# Antibody Fv design against acyl carrier protein

Target, acyl carrier protein: MSDDIEQRIYELVRRYDGVYLFKQKMLSPQIDIDSDLNFDDDEAAALMEEFFAEFNVARGPFSIDTYYPPEPSLGAILNPFNKRQVPVVPDFTLGMLIESARAGRWLYE

Starting Fv, with heavy (HC) and light (LC) chains each numbered sequentially: VH: EVQLQQSGPELVQPGASVKISCKTSGYAAAMRSIHWVKQSHGKSLEWIGGIDTKTDETSYKQSFKDKATLTVDKSSSTAYMELNSLTSEDSAVYYCATNGFNYWGQGTLVTVSA VL: DILLTQSPAILSVSPGERVSFSCRASQSVENFLHWFQQRINGSPRLLIEYAKTLMSGIPSRFSGSGSGTDFTLTINSVESEDIADYYCQQILEAPFTFGSGTKLEIK

Folding the sequences together gives this model.
């Protein structure tokens, strides 16, 4: 597992993020799929399905909902005894894909 | 699976306009942007421009900026290119392609009559 | 605009021969270069992405090499189905220019 894994992951990401309309964005392990690349949950889910297959990565506990949690219900919002919670969403970075590809399994919960 | 289906061939008079469609199917992420490419008979491929299907942002090669207009209808997953003020130099096959250039439409022949 | 120069314009080879296609960029495009095959009456088909990566479903006789300004597509043993035009494209920055193409003929 050489330094090629990082570049192969960037190539995969560019299939979904694409050829930018102007100039290629530099990718790095710190890039977040949601906050930096602005993927929605469908785009991110499609990327991750191809990632698991192409890199032979065991999916393990991975769920797209960890990184794209559902909206709170109307009942929870309108309950006067329930303070509104902003969901804490963990980071979802290209580095996580790179490390998981090197390990052969999804490393994050 | 990603597929791009283009509208059929067009025979038009000089000065007219034509609007070519490119209907996409498959994963939404593969549709992030659609690019358009011109190929005149016996000649190379020429990038016309692209459109971000999420934001409607466009980019054009300078020579096509006043010739082509790119749009998208998100509800039908269809991208469009309108070519205006047609001349015989616009006679070509026009392709749409996905954001990685890994999937291409079948091409649309536009013939501008003399 | 980044100019891509392909040479030669025509390659004429016998079945089973090794053939190489050249693409030279007017400035560095790093590894942001694609290779396409286009058969008569067909759409372009992506063979090699990012200079070296063979696309799924493309025969292993195809390979790509190079970086920066000088790129090569190679077919190590040409088959009759390889008769086509071959194009390089830079995808570093707009406008995403193509080379002029190389026609492969079988003697």
């Amino acid at each position: 597992m050489s330094d090629d894994i990082e570049q192969r992951i960037y190539e995969l990401v560019r299939r979904y993020d694409g050829v930018y309309l102007f100039k290629q964005k530099m990718l790095s392990p710190q890039i977040d799929i949601d906050s930096d690349l602005n993927f929605d949950d469908d785009e991110a889910a499609a990327l991750m399905e191809e990632f698991f297959a192409e890199f032979n990565v065991a999916r393990g506990p991975f769920s797209i909902d960890t990184y794209y949690p559902p909206e709170p219900s109307l009942g929870a919002i309108l309950n006067p005894f329930n303070k509104r919670q902003v969901p804490v969403v963990p980071d979802f970075t290209l580095g996580m894909l790179i490390e998981s590809a090197r390990a052969g399994r999804w490393l994050y919960e | 699976e990603v597929q791009l289906q283009q509208s059929g061939p067009e025979l038009v008079q000089p000065g007219a306009s034509v609007k070519i469609s490119c209907k996409t199917s498959g994963y939404a992420a593969a549709m992030r942007s659609i690019h358009w490419v011109k190929q005149s008979h016996g000649k190379s491929l020429e990038w016309i421009g692209g459109i971000d299907t999420k934001t409607d942002e466009t980019s054009y090669k300078q020579s096509f900026k006043d010739k082509a207009t790119l749009t998208v209808d998100k509800s039908s997953s269809t991208a469009y290119m309108e070519l205006n003020s047609l001349t015989s130099e616009d006679s070509a096959v026009y392709y749409c392609a996905t954001n990685g250039f890994n999937y291409w439409g079948q091409g649309t022949l536009v013939t501008v009559s003399a | 605009d980044i100019l891509l120069t392909q040479s030669p314009a025509i390659l004429s080879v016998s079945p089973g021969e090794r053939v190489s296609f050249s693409c030279r960029a007017s400035q560095s495009v790093e590894n942001f270069l694609h290779w396409f095959q286009q058969r008569i009456n067909g759409s372009p088909r992506l063979l090699i992405e990012y200079a070296k990566t063979l696309m799924s479903g493309i025969p292993s006789r195809f390979s790509g090499s190079g970086s920066g300004t000088d790129f090569t597509l190679t077919i190590n043993s040409v088959e009759s189905e390889d008769i086509a035009d071959y194009y390089c494209q830079q995808i570093l920055e707009a406008p995403f220019t193509f080379g002029s193409g190389t026609k492969l003929e079988i003697k």

All structures and binding effects described here are computed predictions, not measurements.

## Trial 1: HC H35K / LC Y50R

With HC H35K / LC Y50R, the binder is predicted to hold the target about as firmly as the starting design, which remains the baseline. In CDR-L2, LC R50 trades tyrosine's packing against target R14 for a salt bridge to target E11, while LC T53 loses its hydrogen bond to E11. In CDR-H1, HC K35 hydrogen-bonds to the target Y20 backbone, where histidine only grazed V19 and L21. Gains and losses may cancel.

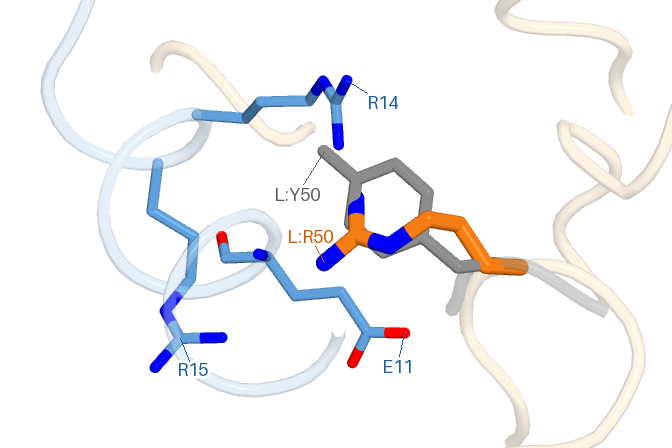
LC Y50R beside target E11, R14 and R15, with the old side chain gray, the new one orange and the target's residues blue. The close-ups each come from a single predicted structure, whose polar contacts are dashed; only those that persist from model to model count as bonds in the text.

## Trial 2: HC Y27R / LC L92R

Variant HC Y27R / LC L92R behaves in the model much like the baseline and is not kept. HC R27, in CDR-H1, gives up a faint contact with target A46. In CDR-L3, LC R92 keeps the backbone hydrogen bond to target Q24 and leans on target K23, but brings like charges together, and the LC E93 salt bridge to K23 disappears.

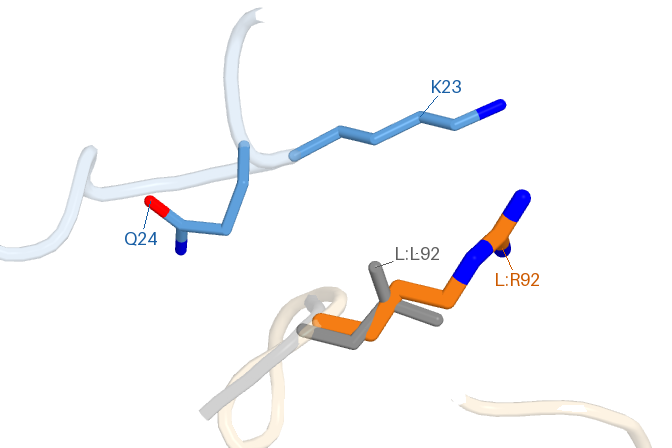
LC L92R with target K23 and Q24.

## Trial 3: HC T58V / HC F101D

Benchmarked against the baseline, HC T58V / HC F101D ranks about equally for predicted binding and is set aside. HC position 58, in CDR-H2, stays marginal near target F22. In CDR-H3, HC D101 loses the ring's contact with target V19, as do HC N99 and LC I91, while HC H35 gains packing against target Y20. The V19 contacts appear replaceable.

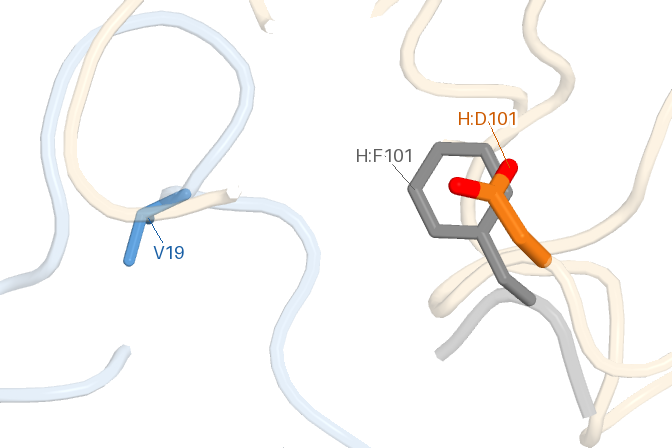
HC F101D with target V19.

## Trial 4: HC D52T / LC Y50I

HC D52T / LC Y50I is probably looser than the baseline, by prediction, and is dropped. Before the swaps, HC D52 in CDR-H2 brushes target L21, and LC Y50 lies against target E11 and R14. The variant has no reliable modelled placement. Isoleucine may suit that charged helix poorly, but neither swap is isolated.

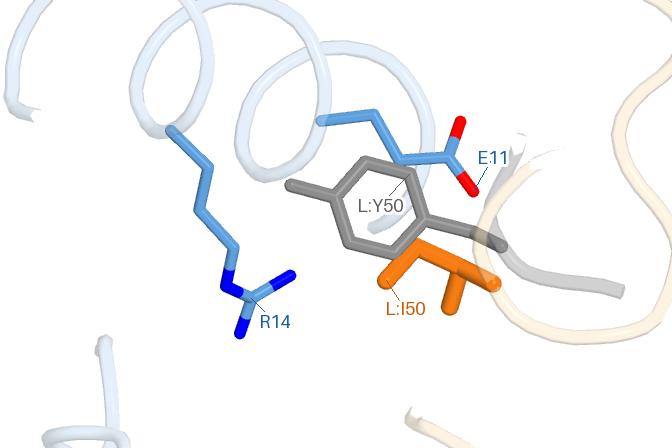
LC Y50I with target E11 and R14.

## Trial 5: LC I91T / LC L92T

With LC I91T / LC L92T, the binder is predicted to hold the target far less firmly, so the baseline stands. Both original CDR-L3 residues hydrogen-bond to target Q24 through their backbones, and LC I91 also touches target V19. The smaller, polar threonines might unsettle this loop, but the variant's docking is too uncertain to tell.

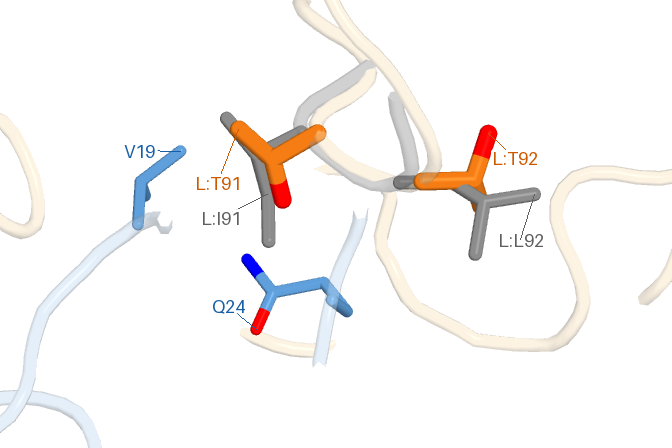
LC I91T / LC L92T with target V19 and Q24, the variant laid onto the earlier design's pose.

## Trial 6: HC F101Y / LC T53Y

Variant HC F101Y / LC T53Y is computed to be roughly equivalent to the baseline and is not retained. In CDR-L2, LC Y53 exchanges the hydrogen bond to target E11 for packing against D4 and Q7. The binder shifts, HC Y101 leaves target V19, and HC R32 settles against target Y16, D17 and G18. Contacts are redistributed with no apparent gain.

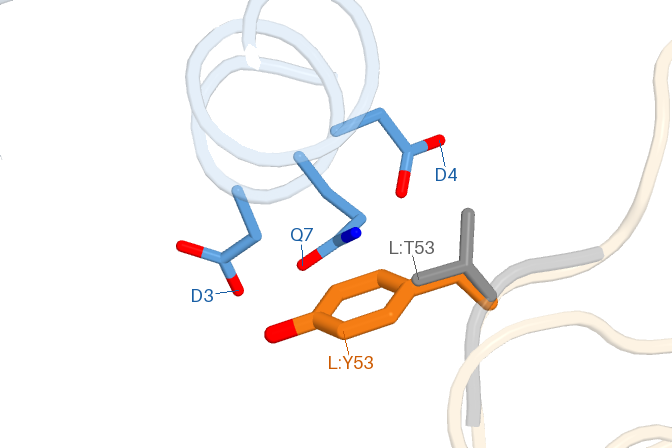
LC T53Y with target D3, D4 and Q7, the old binder laid onto the new pose.

## Trial 7: LC Y50K / LC T53Y

Against the baseline, LC Y50K / LC T53Y ranks level for predicted binding, and neither swap is kept. LC K50 forms a salt bridge to target E11 and a hydrogen bond to Q7, but sits near the positive R14, which may offset them. LC Y53 covers target D4, Q7 and R8, again at the expense of threonine's bond to E11.

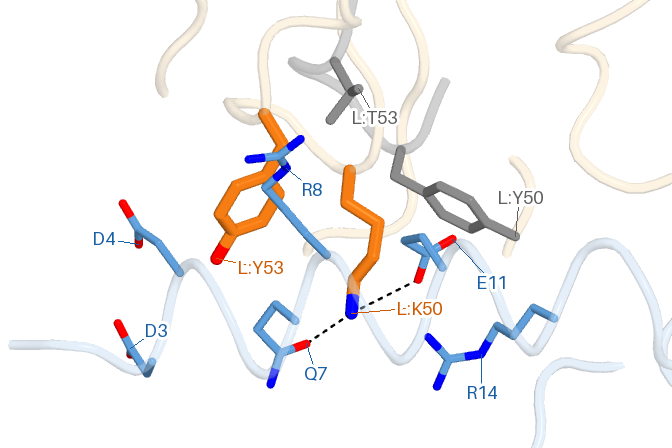
LC Y50K / LC T53Y with target D3, D4, Q7, R8, E11 and R14.

## Trial 8: HC D52N / HC N102L

HC D52N / HC N102L is probably tighter in the model and becomes the baseline. In CDR-H3, HC L102 rests against target R15, where asparagine had no lasting contact; an arginine's aliphatic stem can accommodate leucine. HC N52 sheds a charge near target L21 but still hardly touches the target. HC R32 also gains packing against target D17, F39 and E43. Either swap could be responsible.

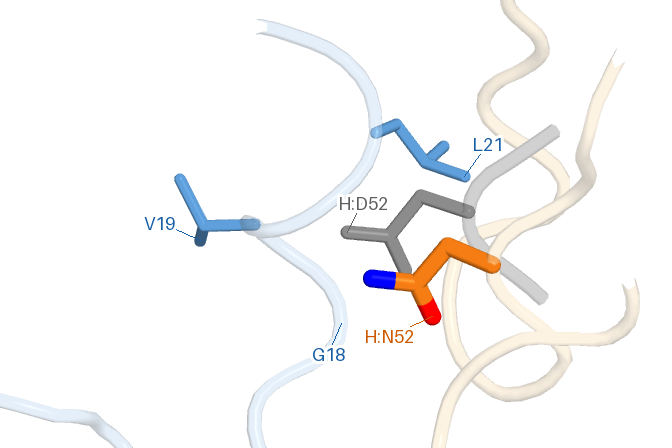
HC D52N with target G18, V19 and L21.

## Trial 9: HC H35I / HC N52V

With HC H35I / HC N52V, the binder is expected to hold the target less firmly, and both swaps are discarded. HC V52 makes fuller contact with target L21 than asparagine did, while HC I35 loses histidine's light touch on target Y20 and L21. These small changes do not explain the decline.

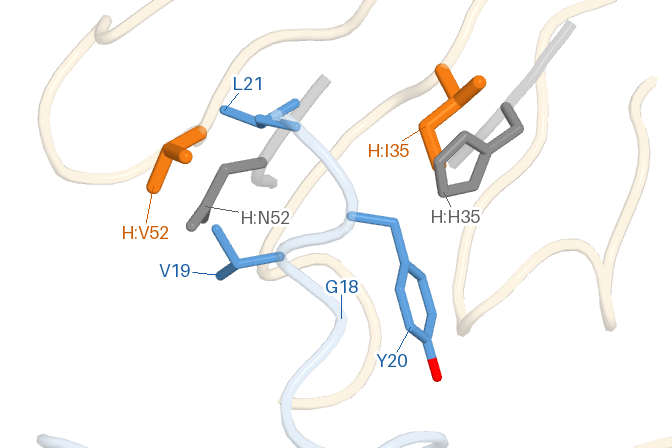
HC N52V / HC H35I with target G18, V19, Y20 and L21.

## Trial 10: HC G100Y / LC F32Y

Variant HC G100Y / LC F32Y behaves as a severely compromised binder in the prediction and is rejected. In CDR-H3, HC Y100 presses against target R14 and Y20, where glycine only skimmed Y20. In CDR-L1, LC Y32 stays against target Q24 but replaces packing on R14 with a hydrogen bond. Crowding around R14 is possible, though the contacts show no clear cause.

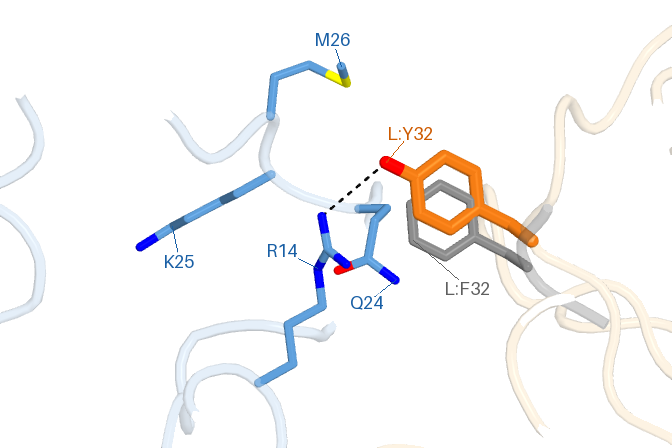
LC F32Y with target R14, Q24, K25 and M26.

## Trial 11: HC N99G / LC T53R

Compared with the baseline, HC N99G / LC T53R ranks higher for predicted binding, and both swaps carry forward. LC T53 touched and hydrogen-bonded to target E11; the longer, positive R53 forms salt bridges to both D4 and E11 and lies along R8. HC G99, in CDR-H3, gives up a hydrogen bond to the target R15 backbone. Charge pairing is the likelier source of the gain, although glycine could also relax the loop.

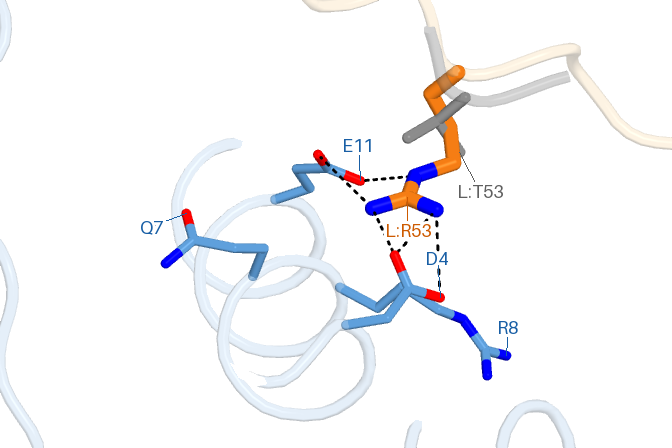
LC T53R with target D4, Q7, R8 and E11.

## Trial 12: HC Y27H / LC L92F

HC Y27H / LC L92F is probably indistinguishable from the baseline in modelled binding and is left behind. HC H27 loses tyrosine's packing against target E49 and only grazes Y16 and A46. LC F92 moves its side-chain contact from target Q24 to K23. As with arginine here, the backbone bond to Q24 survives, suggesting it matters more than the side chain's partner.

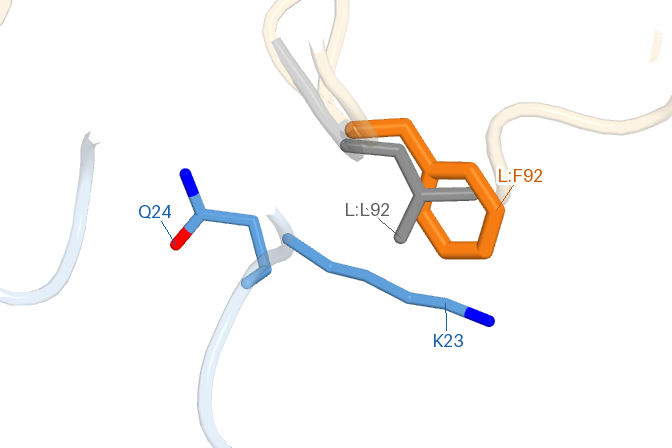
LC L92F with target K23 and Q24.

## Trial 13: HC E57K / LC A94R

With HC E57K / LC A94R, the binder's predicted hold is far weaker, and the baseline stays. HC E57 in CDR-H2 and LC A94 in CDR-L3 both flank target F22. HC K57 loses that contact, and LC R94 meets target L21 instead, forfeiting alanine's packing and backbone bond with F22. HC S59 also loses F22 and its bond to the L21 backbone. Long, positive side chains seem to fit this hydrophobic spot badly, at least together.

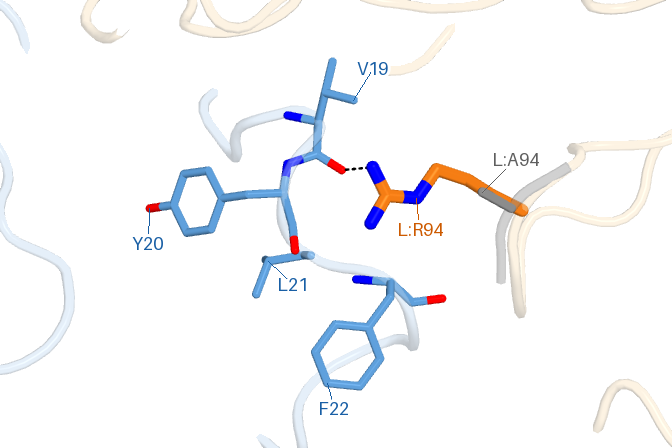
LC A94R with target V19, Y20, L21 and F22.

## Trial 14: HC M31F / HC R32W

Variant HC M31F / HC R32W behaves as an improved binder in the model and becomes the baseline. In CDR-H1, HC F31 extends methionine's contact with target Y16 to D42, E43 and A46. HC W32 lies against target R15 and Y16, giving up arginine's salt bridge to E43 and its hydrogen bonds to the target backbone. HC L102 and LC E49 lose their contacts with R15, while HC K54 gains a bond to the target N38 backbone. Broad aromatic packing across these helices appears to outweigh the losses.

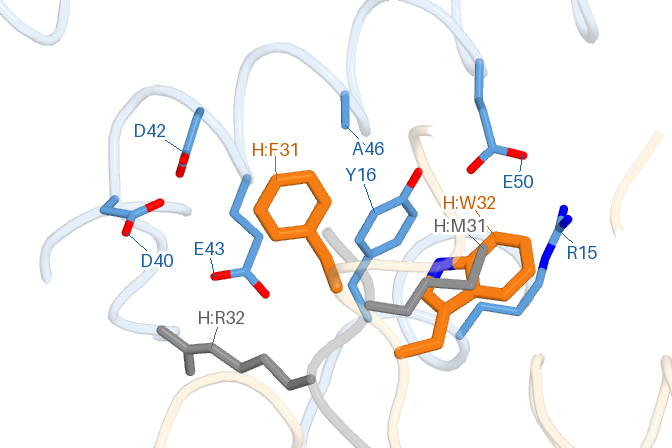
HC M31F / HC R32W with target R15, Y16, D40, D42, E43, A46 and E50.

## Trial 15: HC F31Y / LC R53H

Benchmarked against the baseline, HC F31Y / LC R53H ranks lower for predicted binding and is dropped. HC Y31 touches target R15 and Y16 but leaves D42, E43 and A46, perhaps because its hydroxyl does not fit there. LC H53 stays against target R8 and E11, with a hydrogen bond to E11 in place of the salt bridges. Either loss could contribute.

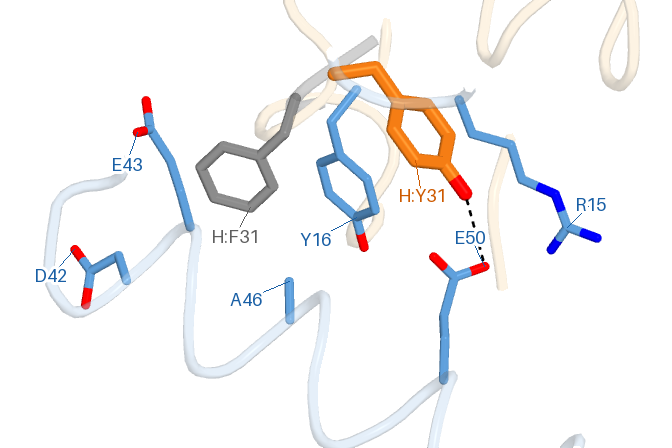
HC F31Y with target R15, Y16, D42, E43, A46 and E50.

## Trial 16: HC E57D / HC G99D

HC E57D / HC G99D is probably far looser than the baseline, by prediction, and is not kept. The shorter HC D57 loses target F22 and only brushes L21. HC D99 meets target G18, where glycine sat lightly beside R15. The binder shifts, pulling HC F31 off target Y16 and D42. Lost reach at HC 57 or added bulk and charge at HC 99 could drive the move.

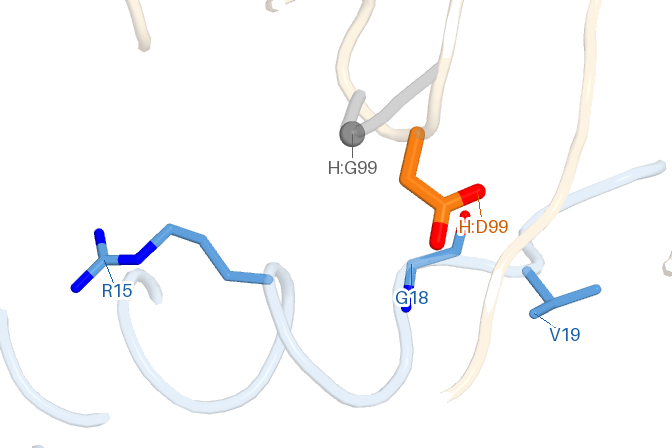
HC G99D with target R15, G18 and V19, the old binder laid onto the new pose.

## Trial 17: HC G100V / LC R53H

With HC G100V / LC R53H, the binder is predicted to hold about as firmly, leaving the baseline unchanged. HC V100 turns glycine's slight contact with target R15 into packing against R15 and Y20. LC H53 replaces the salt bridges to target D4 and E11 with hydrogen bonds. Its tolerance here points to HC F31Y as the liability in trial 15, unless valine is masking a cost.

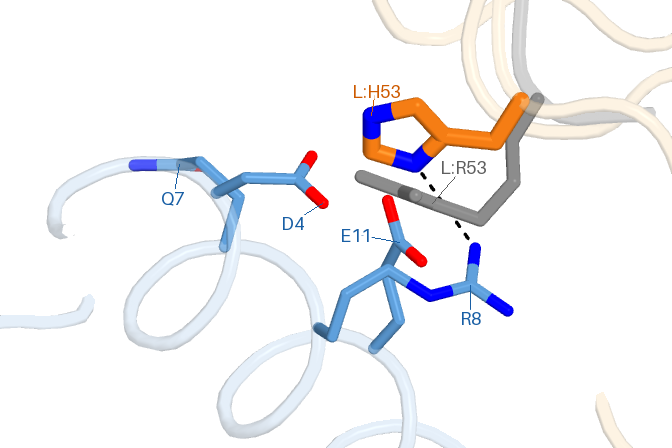
LC R53H with target D4, Q7, R8 and E11.

## Trial 18: HC N52D / LC I91N

Variant HC N52D / LC I91N behaves as a much weaker binder in the model and is discarded. LC N91 still touches and hydrogen-bonds to target Q24, but no longer through its own backbone. HC D52 restores a charge on the fringe of target V19 and L21. The binder moves, and HC F31 loses target D42 and A46. Trial 5 also put a polar residue at LC 91, which casts suspicion on that swap, though reversing HC D52N may matter too.

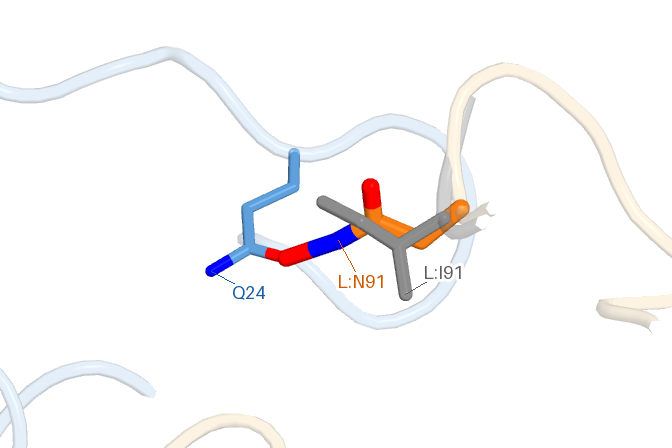
LC I91N with target Q24, the old binder laid onto the new pose.

## The resulting design

The best design is the trial 14 variant, carrying HC M31F / HC R32W / HC D52N / HC N99G / HC N102L / LC T53R. Its predicted binding is far better than the start's, and its interface is modelled with confidence.

Final sequence: VH: EVQLQQSGPELVQPGASVKISCKTSGYAAAFWSIHWVKQSHGKSLEWIGGINTKTDETSYKQSFKDKATLTVDKSSSTAYMELNSLTSEDSAVYYCATGGFLYWGQGTLVTVSA VL: DILLTQSPAILSVSPGERVSFSCRASQSVENFLHWFQQRINGSPRLLIEYAKRLMSGIPSRFSGSGSGTDFTLTINSVESEDIADYYCQQILEAPFTFGSGTKLEIK

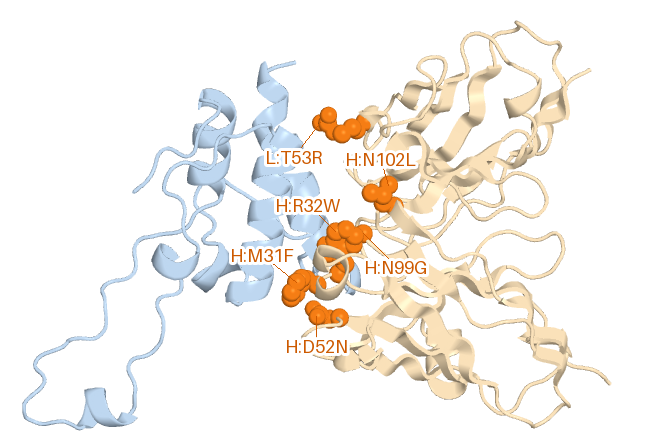
The whole final complex, with the target pale blue, the binder pale orange and side chains that differ from the start as orange spheres.

## What this target wants

The predictions favor aromatic packing from CDR-H1: phenylalanine rather than tyrosine at HC 31, spanning target Y16, D42, E43 and A46, and tryptophan at HC 32 against R15 and Y16. HC K54 supplies the salt bridge to target E43.

Along the target's first helix, they favor a side chain at LC 53 that bonds with both D4 and E11, as arginine does and histidine can. LC 50 accepts tyrosine, lysine or arginine beside target E11.

Around target L21 to Q24, they favor preserving the close fit: HC E57, HC S59 and a small LC A94 around F22, LC F96 against L21, LC E93 paired with K23, and a hydrophobic LC I91. LC 92 tolerates varied side chains while its backbone bond to Q24 holds.

The swaps to avoid, on these predictions, are polar residues at LC 91, lysine or aspartate at HC 57, arginine at LC 94, aspartate at HC 99, threonine or valine at HC 52, and the tyrosine pair at HC 100 and LC 32. Each comes from a double swap, so individual blame remains an inference.